Mutations in a nanobody directed at a Pseudomonas antitoxin protein

The target was the antitoxin Xre/MbcA/ParS-like toxin-binding domain-containing protein from Pseudomonas.

Target sequence: MPTAKVPRLTGLKKVAGKPVDLLVNGQNIGDDALLIIRLTEEGFELRDVVNMLSTSEMYLREDMVRRITGKSVRTVRRLMKEGKPVRLDPQQSVVAYQYALVLEMATRAFAGQSRAEAWMQKPSPYLSGHVPLEFIRHPLGFQMVEQYLWQIMSGVYP

Starting nanobody (both chains numbered sequentially as shown): QVQLQESGGGLVQPGGSLRLSCAASGGTIGGSPMSWVRQAPGEGREWVSSISGIGGITFYADSVKGRFTIARDNVKNTLYLLMDSLKSDDTAVYYCAKGSYSVSEGYGIHWGQGTQVTVSS

Modelled complex:
């Protein structure tokens, strides 16, 4: 089946930092689930979300920008140029957090971001053939991915 | 910095029961995934059970399903492993592990020191 070129969010300077750090603008969230809940209810600022997206080329594809932000690449570019504060709603903020966290977990589990990205983009037999990158948006999909990565990190190949 | 201390191991007969505890200090265990992992003499590590960070969803290795129960008590800041119907194959050092995130180090793993479980006829 022919594949059309997919627009991408381009022209971004790469910002130094880990995905979750960038998303929470350097706040020390630790293991505090209540703080994460408060931040997602307030909503992440679009600028911080875009900084997080820039940590991986996977997240800059049109389909991924829409999935994570709820906005088209065109809309994100326009809002960033306008410079006004824009916050994601709580539901999209949870999704952004899930993608940021999974990228960090997978990077740890596979000992490198290139390996993590490769795993995230391919059908996984441990997820019944689902592609992790597409699956993480759904709360149950996120939990399955989290469990798998945690099993790898805690010392046993699943 | 979170520190984990396992306890409750010991010598038991086959068919016996034990409860392992993993007490956390220097941070809370709520919101983080946690696991029990065991290592028998001369063998690699074997995942035993996990509990998810959010929702408290539990997972078990096939070798322990129906016999072991993982539980988390956020008030006591302690993870448990309830072990029933113990077999000689369960003999191992049992470690607890906790996922954590920090701005300085990113996503990390904290390990306990382990507690010995010996199932001997």
């Amino acid at each position: 089946m022919p594949t059309a070129k997919v627009p991408r969010l381009t022209g971004l300077k790469k910002v130094a930092g880990k995905p979750v750090d960038l998303l929470v603008n350097g706040q020390n969230i630790g293991d505090d689930a209540l703080l994460i809940i408060r931040l997602t209810e307030e909503g992440f600022e679009l600028r911080d979300v875009v900084n997080m997206l820039s940590t991986s080329e996977m997240y800059l594809r049109e389909d991924m920008v829409r999935r994570i932000t709820g906005k088209s690449v065109r809309t994100v570019r326009r809002l960033m140029k306008e410079g006004k504060p824009v916050r994601l709603d709580p539901q999209q903020s949870v999704v952004a957090y899930q993608y940021a966290l999974v990228l960090e977990m997978a990077t740890r589990a596979f000992a490198g971001q290139s390996r993590a990205e490769a795993w995230m983009q391919k059908p996984s037999p441990y997820l019944s053939g689902h592609v992790p990158l597409e699956f993480i948006r759904h709360p149950l999909g996120f939990q399955m991915v989290e469990q798998y990565l945690w099993q790898i990190m805690s010392g046993v190949y699943p | 910095q979170v520190q984990l201390q396992e306890s409750g191991g010991g010598l038991v007969q086959p068919g016996g029961s034990l409860r392992l505890s993993c007490a956390a200090s220097g941070g809370t265990i709520g919101g983080s995934p946690m696991s029990w992992v065991r290592q028998a003499p001369g063998e690699g590590r074997e995942w035993v059970s996990s509990i998810s960070g959010i929702g408290g969803i539990t997972f078990y290795a096939d070798s322990v399903k129906g016999r072991f129960t993982i539980a988390r008590d956020n008030v006591k800041n302690t993870l448990y492993l309830l072990m029933d119907s113990l077999k000689s194959d369960d003999t191992a050092v049992y470690y607890c592990a906790k996922g954590s995130y920090s701005v300085s180090e990113g996503y990390g793993i904290h390990w306990g020191q382990g507690t010995q479980v010996t199932v001997s006829s």

All structures were generated by a model, and the effects on binding were predicted from them rather than measured.

The first round combined Ile54Ser in the nanobody's CDR2 with Tyr101Arg in CDR3, and predicted binding was greatly reduced from the starting baseline. Ile54 had only grazed target Gln143, whereas Tyr101 had lain against target Val20, Ile29 and Glu104 and hydrogen-bonded to Asp21, Asp31 and Glu104. The variant could not be placed reliably. Loss of the ring seemed the likelier cause, although the mutations were not separated.

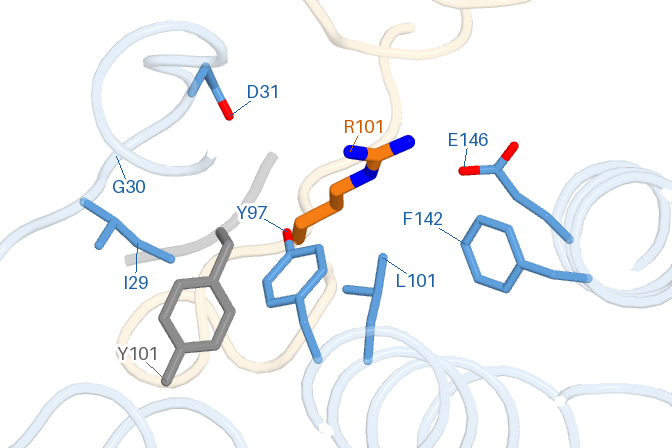
Tyr101Arg overlaid on the earlier pose, with the old side chain gray, the new one orange, and target residues including Ile29, Asp31 and Tyr97 blue. These views use one predicted model apiece and draw its polar contacts as dashes; the text follows the consensus of the predictions, so the two can differ.

In the second round, Pro33Met in CDR1 left predicted binding essentially unchanged. Proline had rested on target Trp150, and methionine extended this contact to Glu146 and Gln147, while binder Ser35 lost its hydrogen bond to Trp150. The added packing brought no net benefit, and proline stayed.

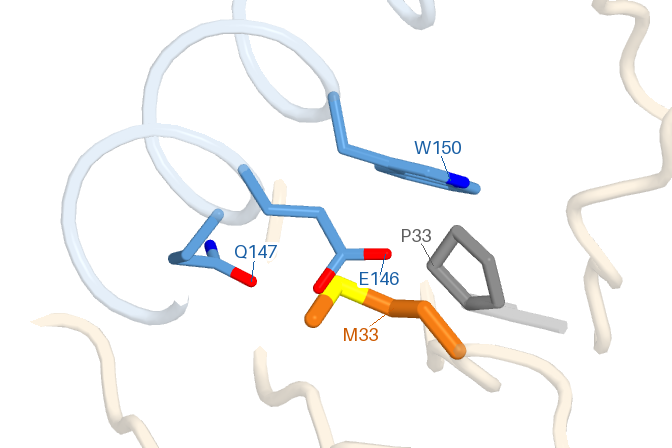
Pro33Met beside target Glu146, Gln147 and Trp150.

Tyr107Gln in CDR3, the third round, came out far behind in the prediction. The tyrosine had packed against target Leu101, Glu104, Met105 and Met153, with a backbone hydrogen bond to Arg108. No dependable pose emerged for the variant, but a small polar amide was presumably a poor substitute for a broad ring on this largely nonpolar helical surface.

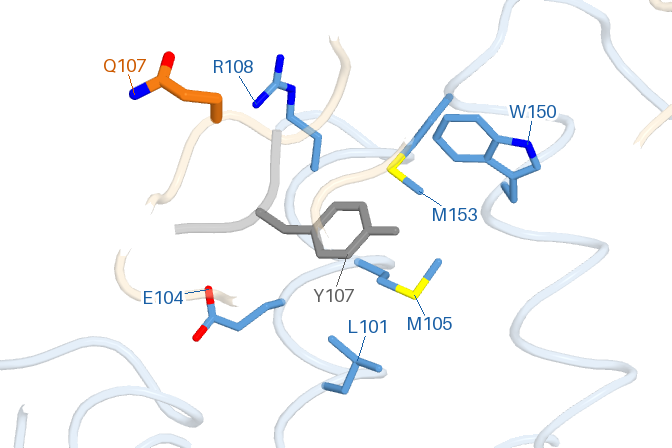
Tyr107Gln overlaid on the earlier pose, with target residues including Leu101, Met105 and Met153.

The fourth round paired Lys98Arg with Ser102Glu, both in CDR3, and was inferior by the score. Arginine preserved the lysine's salt bridge to target Asp31. The glutamate, replacing a serine with no stable contact, touched target Gly30 but brought its negative charge near Asp31. The pose shifted, and binder Ser35 and Ala97 lost contact with target Trp150. Charge repulsion was a plausible cause, though neither mutation was tested alone.

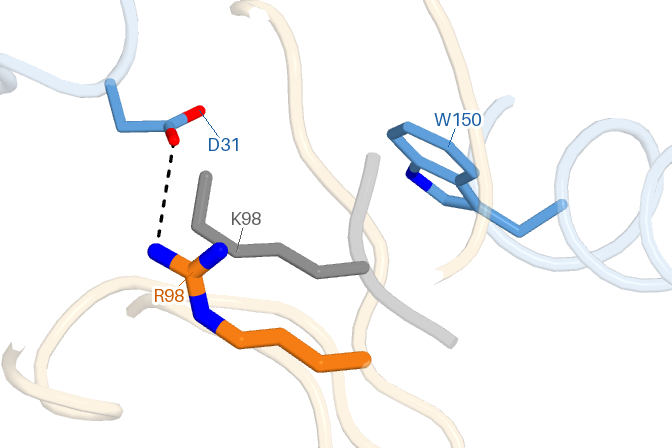
Lys98Arg with target Asp31 and Trp150.

The fifth round introduced Pro33Arg in CDR1 and Val103Arg in CDR3, and predicted binding improved. Arg33 retained the proline's contact with target Trp150 while adding a salt bridge to Glu146 and hydrogen bonds to Gln143 and Gln147. Where Val103 had simply leaned on target Asp21, Arg103 formed a salt bridge with it and hydrogen-bonded to the backbone of Gly26. Each arginine thus met an acidic partner, which probably accounted for their joint gain. Both entered the baseline.

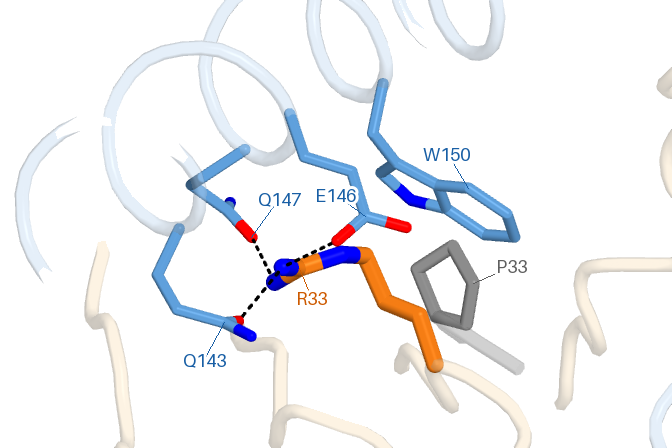
Pro33Arg among target Gln143, Glu146, Gln147 and Trp150.

With Arg33Tyr in CDR1 and Ser50Thr in CDR2, the sixth round gave weaker predicted binding. Tyrosine still covered target Glu146, Gln147 and Trp150 but made neither the arginine's salt bridge nor its hydrogen bonds. Threonine gave up the serine's hydrogen bond to target Gln147 and scarcely reached Trp150. Either loss of polar contacts could have contributed.

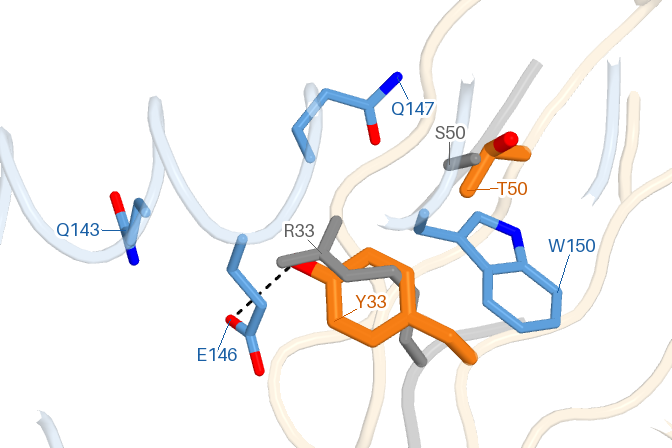
Arg33Tyr and Ser50Thr with target Gln143, Glu146, Gln147 and Trp150.

In the seventh round, Phe59His in CDR2 was inferior to the baseline by the score. Phenylalanine had lain against target Gln147, which histidine only brushed, and the hydrogen bond from binder Ser50 to that glutamine disappeared. The more polar ring appeared to fit this part of the helix less well.

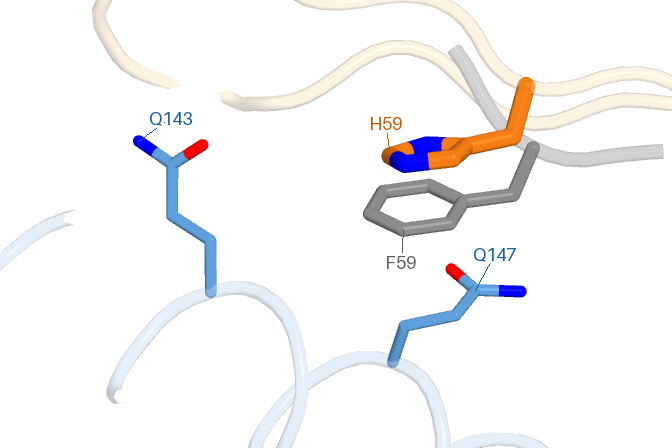
Phe59His near target Gln143 and Gln147.

The eighth round tested Tyr107His in CDR3, for which predicted binding was much weaker. In this baseline the tyrosine sat against target Met105, Trp150 and Met153, whereas histidine kept only a marginal contact with Arg108. Binder Arg33 and Ser35 also lost hydrogen bonds to target Gln143 and Trp150, respectively. Together with the glutamine result, this suggested a need for a large hydrophobic surface, which a small polar ring could not supply.

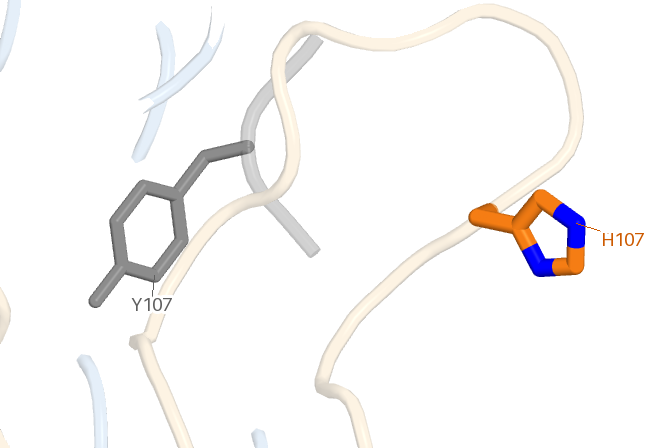
Tyr107His with the old binder overlaid on the new pose and no target residue near enough to draw.

Gly99Leu in CDR3, the ninth round, came out ahead in the prediction. Lacking a side chain, glycine had hardly engaged target Asp31 and Trp150. Leucine reached target Met105, Glu146 and Trp150, apparently filling a partly hydrophobic space between the helices. Binder Tyr107 exchanged its contact with target Trp150 for one with Glu104, and binder Ser52 settled against target Gln143. The mutation was carried forward.

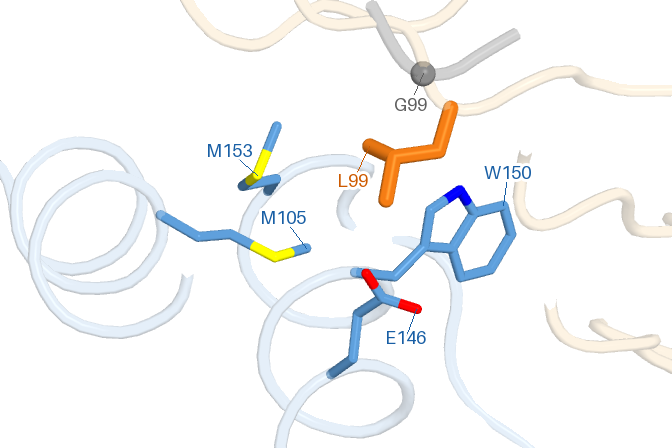
Gly99Leu among target Met105, Glu146, Trp150 and Met153.

In the tenth round, Leu99Ala reduced predicted binding. Alanine still touched target Trp150 but fell short of Met105 and Glu146, and the contacts newly gained by binder Ser52 and Tyr107 were lost. A methyl group was probably too small for the space that leucine occupied.

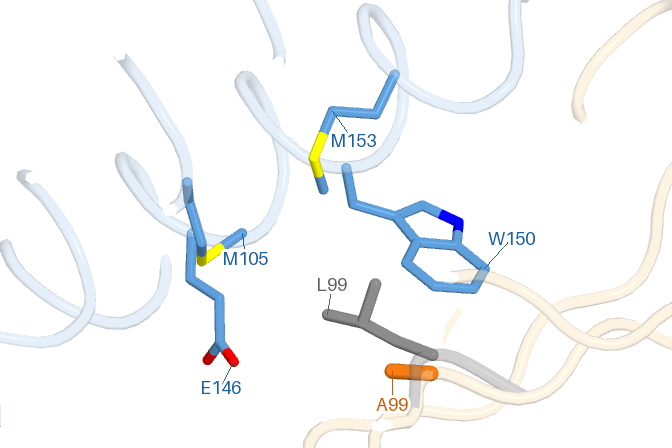
Leu99Ala with target Met105, Glu146, Trp150 and Met153.

The eleventh round made two CDR1 mutations, Arg33Val and Ser35Met, and was far inferior by the score. Valine kept some packing against target Glu146 and Trp150 but none of the arginine's polar interactions. Methionine lost the serine's contact with target Trp150 and merely skimmed Ser154, while binder Leu99 parted from target Met105 and Glu146. Lost charge pairing and added bulk at position 35 may both have mattered.

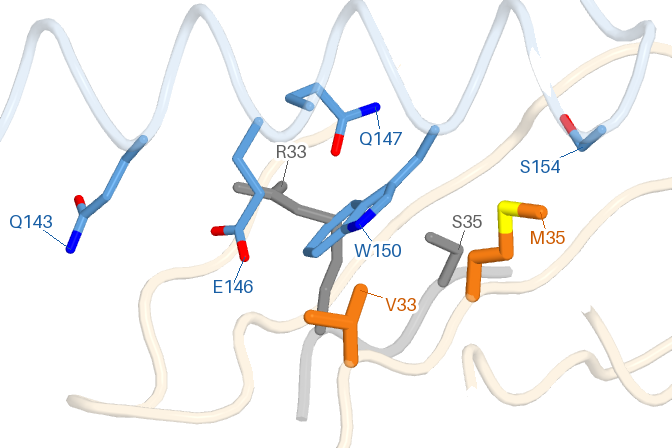
Arg33Val and Ser35Met with target residues including Glu146, Trp150 and Ser154.

Arg103Trp in CDR3 gave weaker predicted binding in the twelfth round. Tryptophan stayed against target Asp21 and Gly26 and hydrogen-bonded to the aspartate, but the salt bridge and the bond to the Gly26 backbone were gone. Positive charge therefore seemed more useful here than aromatic bulk.

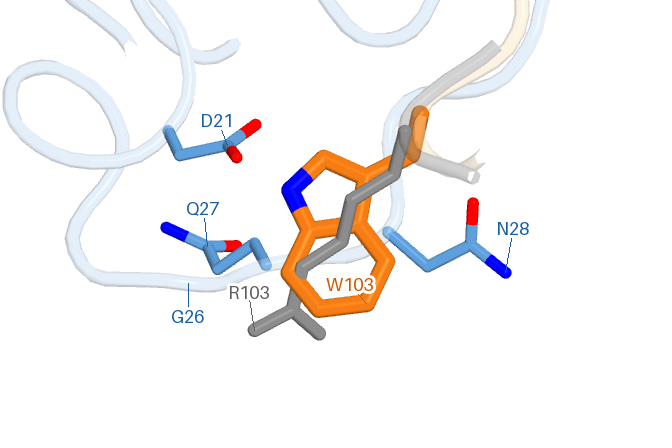
Arg103Trp beside target Asp21, Gly26, Gln27 and Asn28.

The thirteenth round, Leu99Arg in CDR3, finished behind the baseline in the prediction. Arginine formed a salt bridge with target Glu146 but surrendered the leucine's packing against that residue, Met105 and Trp150. Since binder Arg33 already paired with the glutamate, a second charge was probably poor compensation for the lost hydrophobic contact.

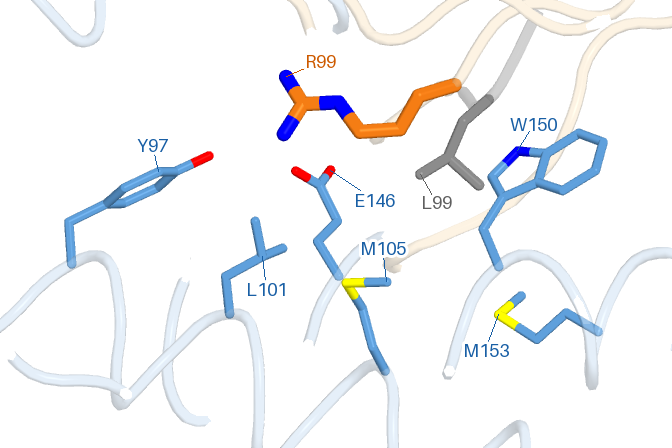
Leu99Arg with target residues including Met105, Glu146 and Trp150.

For Ser52Leu in CDR2, the fourteenth round, predicted binding was reduced. Serine had touched target Gln143, whereas leucine met Glu146, Gln147 and Trp150, the surface used by binder Arg33. The pose moved, and that arginine lost its hydrogen bonds to target Gln143 and Gln147, suggesting that the larger side chain crowded a more valuable neighbour.

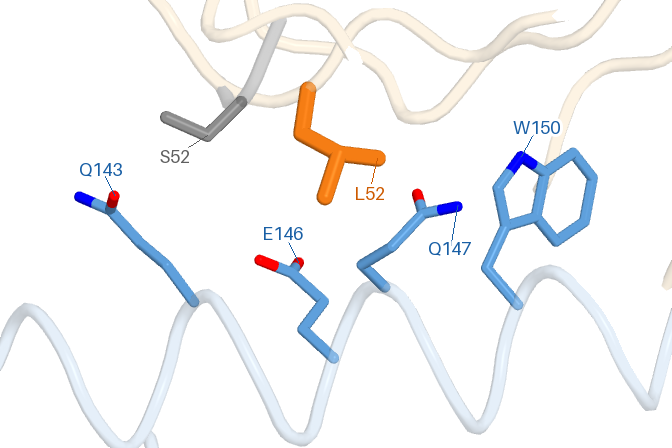
Ser52Leu near target Gln143, Glu146, Gln147 and Trp150.

The fifteenth round joined Phe59Val in CDR2 with Tyr101Phe in CDR3 and came out about level with the baseline. Valine kept contact with target Gln147 but not Gln143 or Met144. Phe101 lay against target Val20 and Glu104 as tyrosine had, losing the hydrogen bond to Glu104 while its backbone gained one to Asp31. Unless opposing effects cancelled, the hydroxyl was dispensable and a smaller nonpolar residue was tolerated at position 59. Neither mutation was retained.

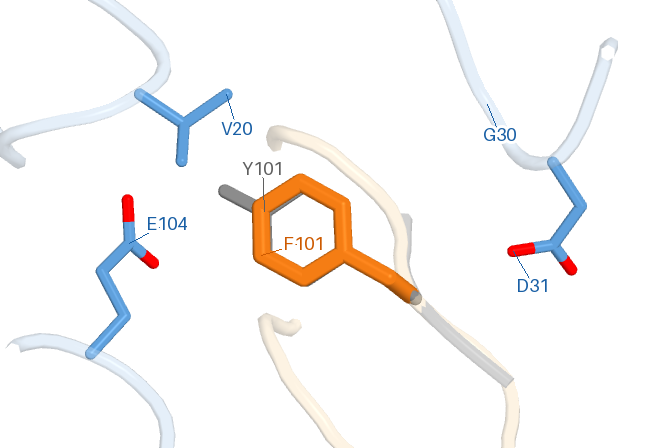
Tyr101Phe with target Val20, Gly30, Asp31 and Glu104.

In the sixteenth round, Gly108Phe in CDR3 was superior by the score and joined the baseline. Like glycine, phenylalanine made only glancing contact with target Arg108 and Met153, so its own contacts did not explain the gain. Elsewhere, binder Trp47, Ser100 and Tyr101 picked up target Val156, Asp31 and Ile29, respectively, while Tyr101 left target Glu104. An indirect effect on loop shape was possible.

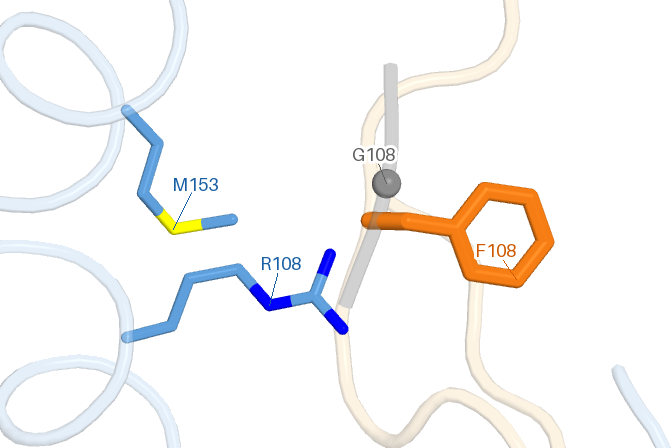
Gly108Phe near target Arg108 and Met153.

The seventeenth round restored a starting CDR3 residue through Leu99Gly, and predicted binding was weaker. Packing against target Met105, Glu146 and Trp150 gave way to faint contact with Asp31 and Trp150. Binder Tyr107 regained its contact with the tryptophan, but this apparently could not replace the leucine, which was kept.

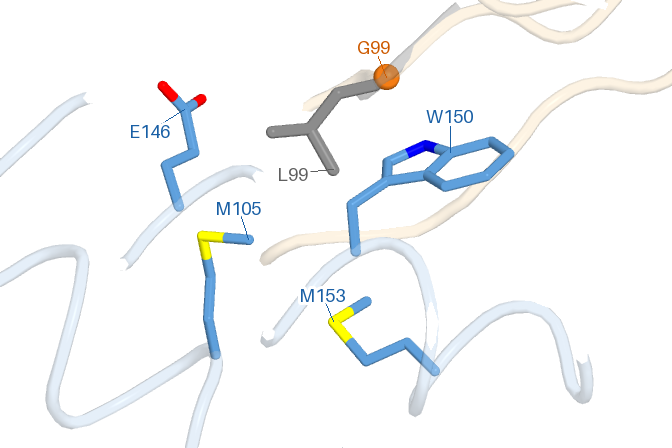
Leu99Gly among target Met105, Glu146, Trp150 and Met153.

Ser35Arg in CDR1 and Ser50Thr in CDR2 made up the eighteenth round, which fell far behind in the prediction. Arginine touched target Trp150 as serine had, but threonine again lost the hydrogen bond to Gln147. Binder Arg33 also lost its bonds to target Gln143, and binder Trp47 its contact with target Trp150. Crowding at position 35 was a possible cause, though it could not be separated from the threonine's effect.

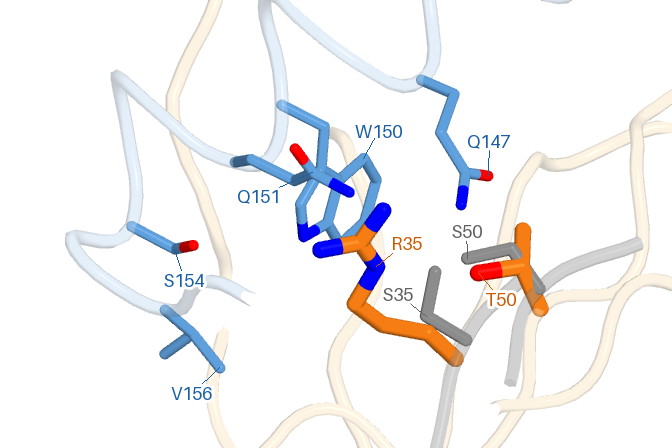
Ser35Arg and Ser50Thr with target residues including Gln147, Trp150 and Gln151.

The best design was that of the sixteenth round, carrying Pro33Arg, Gly99Leu, Val103Arg and Gly108Phe. Its predicted binding was much stronger than that of the starting nanobody, and its interface was modelled with confidence.

Final sequence: QVQLQESGGGLVQPGGSLRLSCAASGGTIGGSRMSWVRQAPGEGREWVSSISGIGGITFYADSVKGRFTIARDNVKNTLYLLMDSLKSDDTAVYYCAKLSYSRSEGYFIHWGQGTQVTVSS

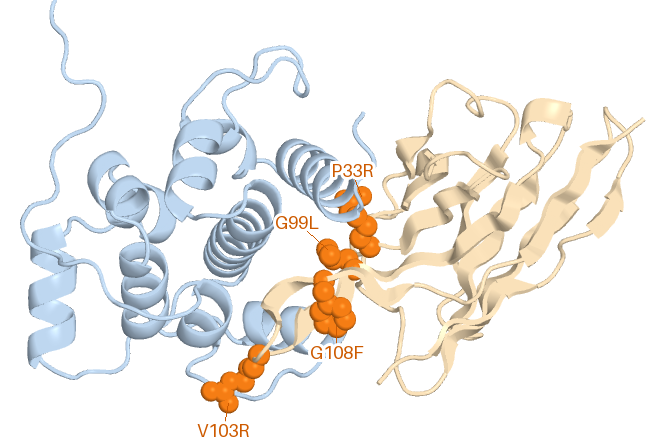
The final complex, with the target pale blue, the nanobody pale orange, and side chains differing from the start as orange spheres.

Overall, the predictions favored a binder that covered the hydrophobic surface around target Trp150 and Met105. Binder Val37, Trp47, Ala97 and Ile109 surrounded the tryptophan, and position 99 was better served by the nonpolar bulk of leucine than by glycine, alanine or arginine. Position 107 favored tyrosine over smaller polar residues. An aromatic ring at 101 appeared to suit target Val20 and Ile29, as did a nonpolar side chain at 59 beside target Gln147. Phenylalanine was preferred to glycine at binder position 108 for reasons that remained unclear.

Around this core, the predictions favored positive charges facing the target's acids: binder Arg33 with target Glu146, and binder Arg103 with target Asp21, alongside the retained pairing of binder Lys98 with target Asp31. Serines at binder positions 35, 50 and 52 were best left in place, although only position 52 was tested alone. The changes to avoid, as inferred from these models, were adding bulk at those serines, placing a negative charge near target Asp31, and trading hydrophobic packing in the core for a polar or charged group.